# Nanobody interface with a Methylocystis DUF35 protein

This site on the DUF35 domain-containing protein from Methylocystis poses a mixed chemical problem. Its strands place hydrophobic isoleucines beside small polar residues, while the neighbouring loops carry several acidic side chains and an arginine. A binder has to cover the nonpolar surface while compensating any polar groups it takes away from water. The binding effects described here, like the structures behind them, come from prediction rather than measurement.

Target sequence: MKPTVGRIVHYFIEDANRQTPGMGQGPYAAIITRVHSDVILDLMVLQPADARHAGSVIKLEEASEDSVSYWTWPPRI

Starting nanobody (VHH, 125 residues): DVQLVESGGGSVQAGGSLRLSCAASGKTSSIKTMGWFRQAPGKEREGVAAGFPSLGYTYYADSVKGRFTVSLDNAENTVYLQMNSLKPEDTALYYCAAVKRYLNDLLAAGEYDYWGQGTQVTVSS

Co-folded model of the target and the binder:
């Protein structure tokens, strides 16, 4: 599955409180706005009352203390 | 526990080229993001180019795209900034910076933990 502009992904970002390293907020729905590689994207992150840019977002399968944020494919039903 | 030392600065005429080096030492295996920043007198520090060395990914500021190129020498733990077609507005003190996390705002200086002392680049018209 290849990322392309306009596709929907899940975006996760670490909790602002940082009470547990690697614990993050998400998923947020996000639209791919630019593809740098199969693993690095620019996103428009959708929130209930807002949308914001997230650039150079790396793909991970789960939260890691080595990354502020990440994207992954939404699970299939 | 990470030390960064820049070198390669100097004076050149407009249209010239320079190659900056950033040598990293210490616990360098944990570095995820590295960047080049610059500050001209009386101006705020701005991001020039930054990326994820282990993934071969670099993001460039619009003002330098097509003129500046980042390359990496893993064997020497050194990052290079090749600066071509230099302009007087490129005159600044250039810094290398690093952090042990993948960032999502690569040109935000406040996100970086480790900094070199800087190397001066002067471009005369």

Numbering runs sequentially along each chain, not by an antibody scheme. Target residues are always labelled as such, and all others belong to the binder.

At the start, F52, L55 and Y57 of CDR2 gather around target I40. In CDR3, R101 and Y102 lie along the acidic loop spanning target E65 to V68, N104 hydrogen-bonds to target Y11 and S69, and L106 rests on target S56. Each mutant is built on, and compared with, the best design so far, called the reference.

## CDR3 and the acidic loop

Carrying Y102F and L106D, the binder is predicted to interact with the target far more weakly than the reference does. In the reference, Y102 lies against target I58 and S67 and pairs its backbone with target D66 and V68. The mutant cannot be placed reliably. A carboxylate may be costly to desolvate where L106 covers target S56, but the two replacements are not tested separately.

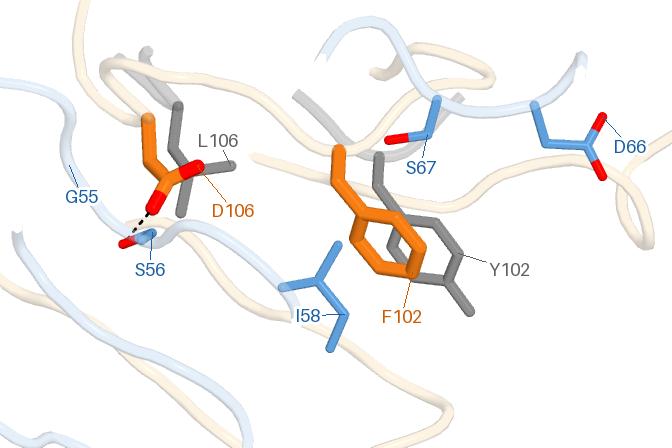
Y102F and L106D near target G55, S56, I58, D66 and S67, with old side chains in gray, new ones in orange and target residues in blue. Each close-up shows one of several predicted models, with close polar atoms joined by dashes; the discussion ignores those that don't recur across predictions.

The R101L/L106M variant is expected to bind the target worse. R101 forms a salt bridge with target E14 and a hydrogen bond to the backbone of target E65, whereas leucine retains only packing against target D66. M106 hardly reaches target S56. Nearby, Y102 loses its backbone bond to target V68, and N104 trades its bond to target Y11 for one to the backbone of target G55. The missing charge pair is a plausible cause, though either replacement could contribute.

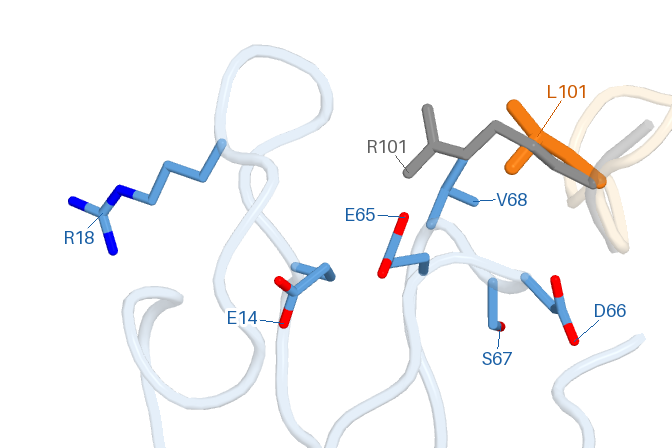
R101L beside target E14, R18 and the loop from E65 to V68.

## The strand surface and its borders

Variant F52Y is predicted to enhance affinity and becomes the reference. F52 in CDR2 sits against target I40. Tyrosine preserves that contact, extends to target S56 and hydrogen-bonds to its backbone, while N104 gains packing against target S69. The added hydroxyl appears to satisfy a polar group on the strand without sacrificing the ring's hydrophobic contact.

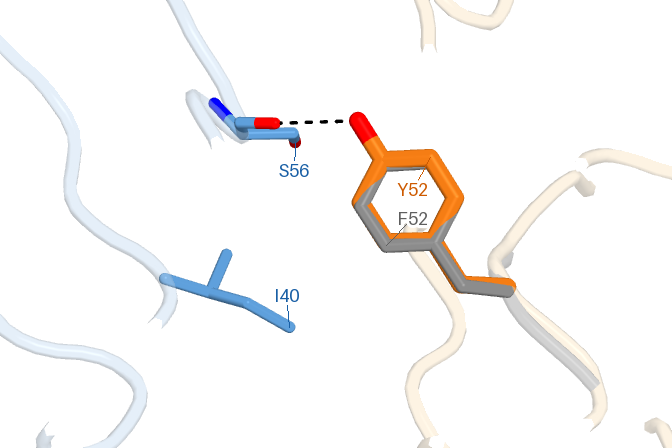
F52Y with target I40 and S56.

Computed against the new reference, Y52S with L103S is strongly negative for binding. No dependable pose emerges. Serine has a hydroxyl but is presumably too short to span target I40 and S56 as Y52 does. L103 only brushes target G55, S56 and V68, although it might also support the shape of CDR3.

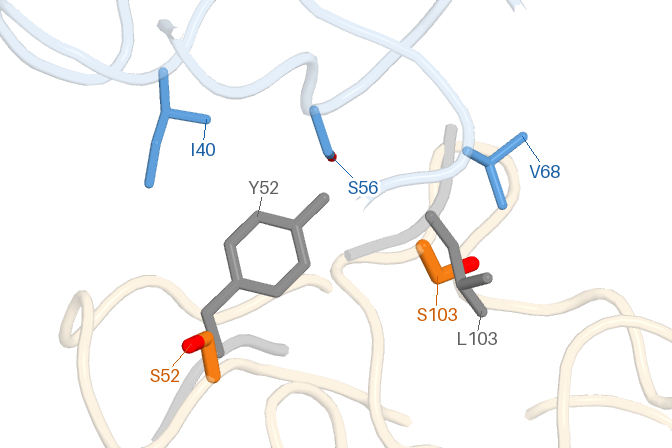
Y52S and L103S laid onto the reference pose, with target I40, S56 and V68.

For the modelled complex, R101S with G110E is a strongly affinity-reducing change. Serine still touches target D66 but gives up the salt bridge to target E14 and the hydrogen bonds to the backbone of target E65 and S67. Y102 again loses its backbone bond to target V68. Position 110 has no stable target contact before or after, which points toward R101S without excluding an effect of G110E on the loop.

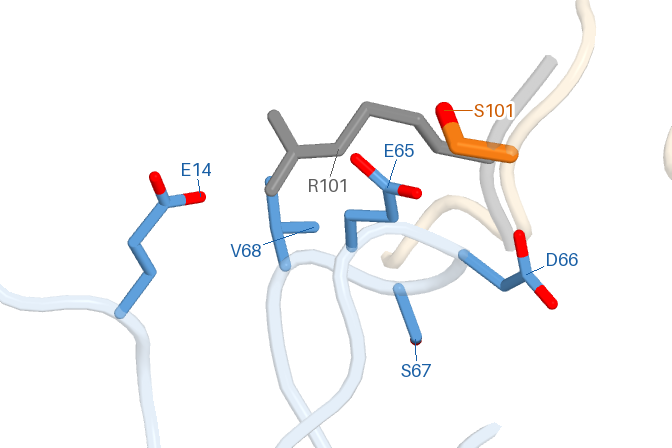
R101S with target E14 and the loop from E65 to V68.

The Y52R/L55A mutant is a large predicted regression from the reference. Both original side chains lie against target I40, and without them the binder has no well-defined placement. A flexible, charged arginine is probably a poor substitute for a ring on this patch, and alanine offers less nonpolar surface than leucine.

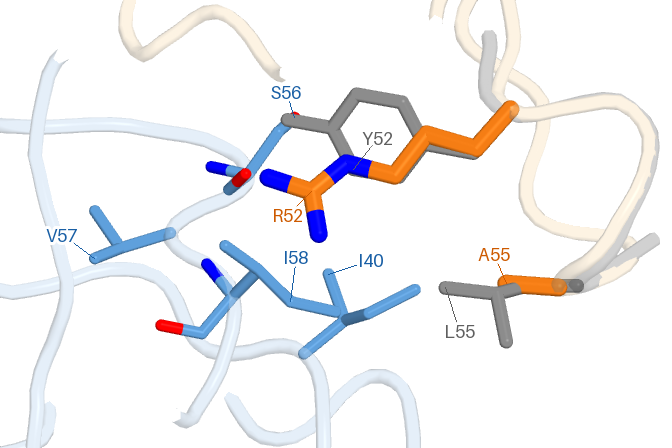
Y52R and L55A superimposed on the reference pose, near target I40, S56, V57 and I58.

Carrying Y57T, the binder forms a much weaker computed interaction than the reference. Y57 packs against target H36, I40 and S56 and hydrogen-bonds to target H36 and S56. With threonine the pose shifts, and the shorter side chain bonds to target S37 and contacts target V39 and I40. K32 gains a salt bridge to target D66, but R101 loses its bridge to target E14 and Y52 its bond to target S56. The ring at 57 therefore seems to help position the whole binder.

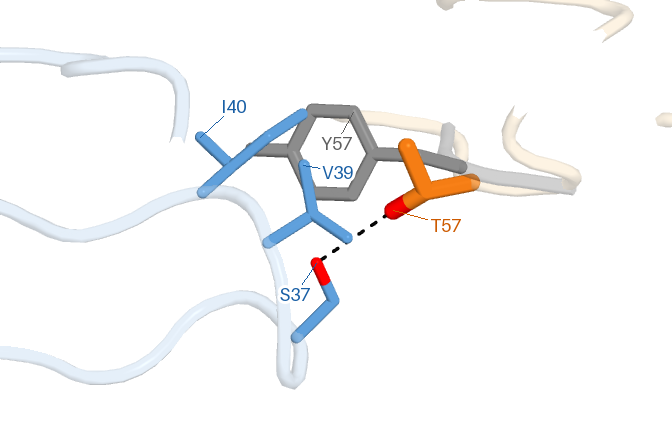
Y57T with target S37, V39 and I40, the old binder laid onto the new pose.

The L106P variant is predicted to bind much worse. Leucine rests on target S56, while the proline mutant yields no reliable complex. Proline removes a backbone NH and restricts the chain, so distortion of CDR3 may add to any loss of packing.

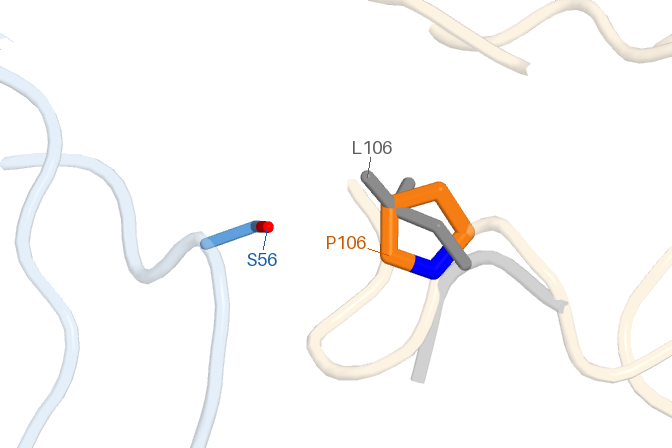
L106P laid onto the reference pose beside target S56.

## The rim and the contact loops

Variant A109P/E111A is modelled as affinity-enhancing, and both replacements join F52Y in the reference. Position 109 has no persistent target contact in either form, and E111A removes only a glancing contact with target V68. Elsewhere, L55 loses packing against target I40, as does N104 against target S69. The contacts do not explain the gain. Proline might stiffen CDR3, or removing a negative charge might help near the acidic loop.

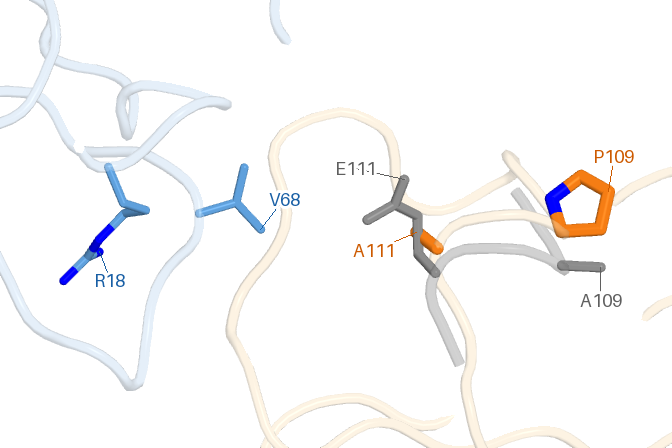
A109P and E111A with target R18 and V68.

Computed against that reference, L55M with Y102F is positive for binding, and both are carried forward. L55 by now only grazes target I40 and I58, whereas the longer methionine settles against target V39 and I40. F102 keeps the tyrosine's packing and backbone bonds, suggesting that its hydroxyl is dispensable. Y52 also gains contact with target I58, and N104 with target V68. Neither replacement can be credited alone, but L106D now looks the likelier cause of the earlier Y102F/L106D loss.

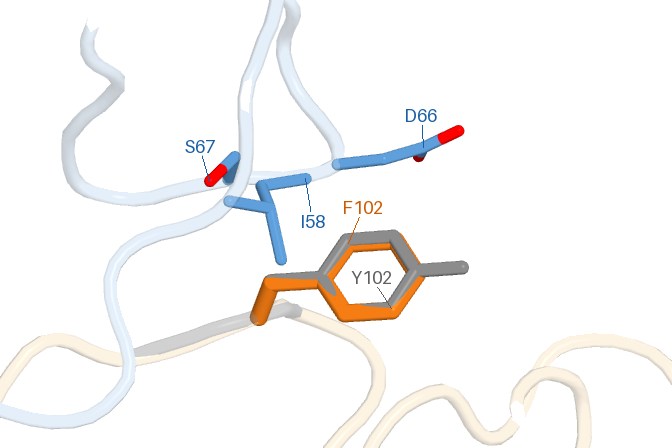
Y102F with target I58, D66 and S67.

For the binder in complex with the target, Y52L with R101H sharply reduces predicted affinity. The mutant has no trustworthy pose. Leucine cannot reproduce the side-chain hydrogen bond from Y52 to target S56, and histidine, shorter than arginine and mostly neutral, is unlikely to maintain the salt bridge with target E14.

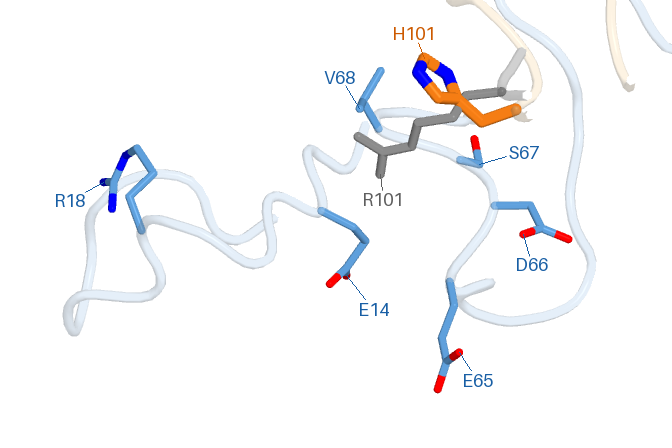
R101H near target E14, R18 and the loop from E65 to V68.

R101V alone is a large computed regression from the reference. Valine contacts target R18 and D66 but forms neither the salt bridge to target E14 nor the bond to the backbone of target E65. Y52 also loses packing against target S56. Arginine's polar contacts apparently outweigh what the mutant gains: relief from the like charge of target R18, and new hydrogen bonds from N104 to target S69 and from the A111 backbone to target R18.

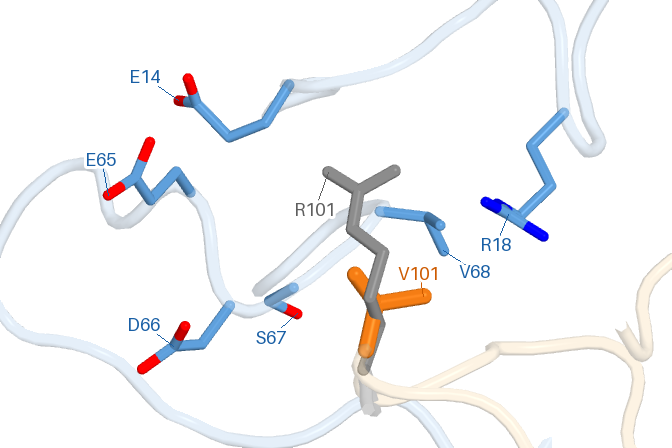
R101V with target E14, R18 and the loop from E65 to V68.

Carrying K100R, the binder has a predicted interaction that roughly matches the reference, so K100 stays. Lysine and arginine both merely skim target D66. The replacement preserves the charge and adds no contact, consistent with a peripheral position.

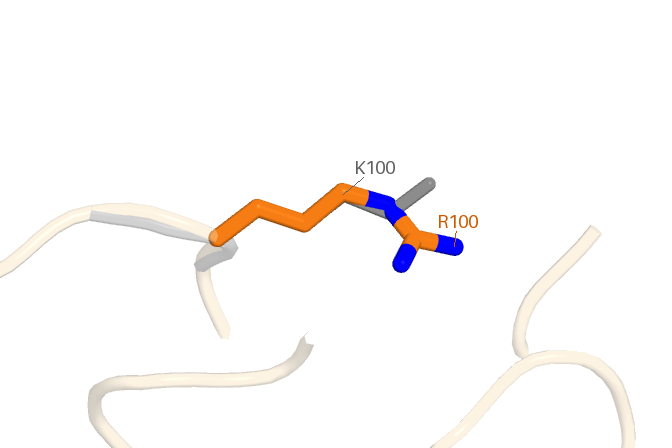
K100R, with no target residue close enough to be drawn.

## Around target G55 and S56

The Y52N variant is expected to bind far worse. Y52 covers target I40, S56 and I58 and bonds to the backbone of target S56, while asparagine makes only faint contact with target I40. A polar group seems of little use here without the ring's reach and surface.

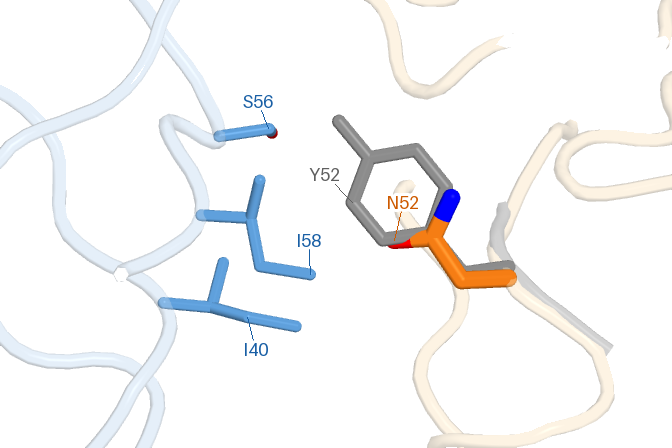
Y52N with target I40, S56 and I58.

Variant Y52K/Y59A is modelled as strongly affinity-lowering. Lysine keeps the hydrogen bond to the backbone of target S56 but loses the ring's packing, and A59 gives up the contact Y59 makes with target H36. Y57 also loses its bonds to target H36 and S56. Framework K65 no longer sits near the like-charged target R34, but that evidently does not compensate. The result suggests that the CDR2 aromatics work together, though it does not apportion the loss.

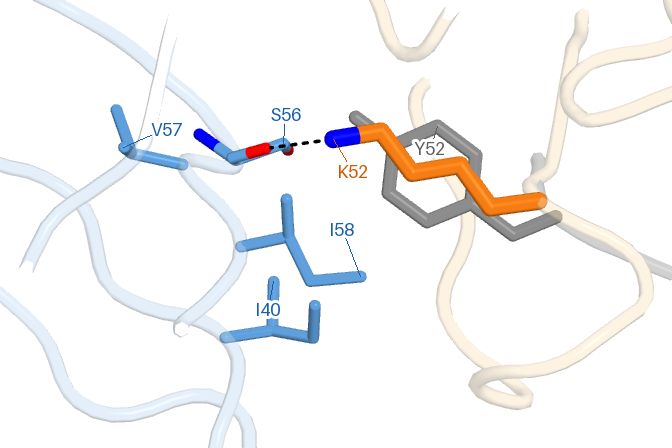
Y52K with target I40, S56, V57 and I58.

Computed against the reference, Y52A with N104Q is strongly negative for binding. N104 hydrogen-bonds to target Y11, pairs its backbone with target G55 and touches target V68. The mutant's placement is too uncertain to assign contacts. Glutamine's extra length may disturb this network, but removing the ring at 52 could be enough by itself.

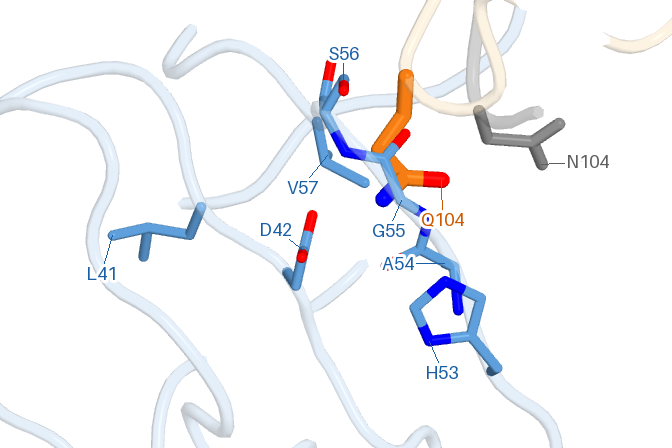
N104Q laid onto the reference pose, with target L41, D42 and H53 to V57.

## The complete interface

The best design carries F52Y, L55M, Y102F, A109P and E111A. It is predicted to bind far better than the starting nanobody, and its interface is modelled with confidence.

Final sequence: DVQLVESGGGSVQAGGSLRLSCAASGKTSSIKTMGWFRQAPGKEREGVAAGYPSMGYTYYADSVKGRFTVSLDNAENTVYLQMNSLKPEDTALYYCAAVKRFLNDLLAPGAYDYWGQGTQVTVSS

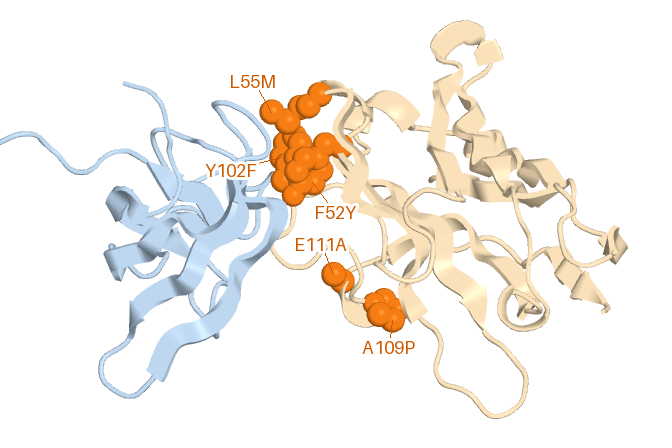
The final complex, with the target in pale blue, the binder in pale orange and side chains that differ from the start as orange spheres.

## What this target wants

In CDR2, the predictions favor side chains that both pack and hydrogen-bond. Tyrosine at 52 covers target I40 and I58 while reaching the backbone of target S56, and tyrosine at 57 links target H36 and S56. M55 and Y59 extend this patch, although neither is tested alone.

In CDR3, they favor arginine at 101 to pair with target E14, despite nearby target R18. Position 102 accepts either tyrosine or phenylalanine, with its backbone bonded to the acidic loop. The best design also keeps a polar N104 and a hydrophobic L106, and benefits from P109 and A111 as a pair, for reasons the contacts leave open.

The predictions argue against small or non-aromatic residues at 52, shortening 57 to threonine, uncharged residues at 101, and proline or probably aspartate at 106.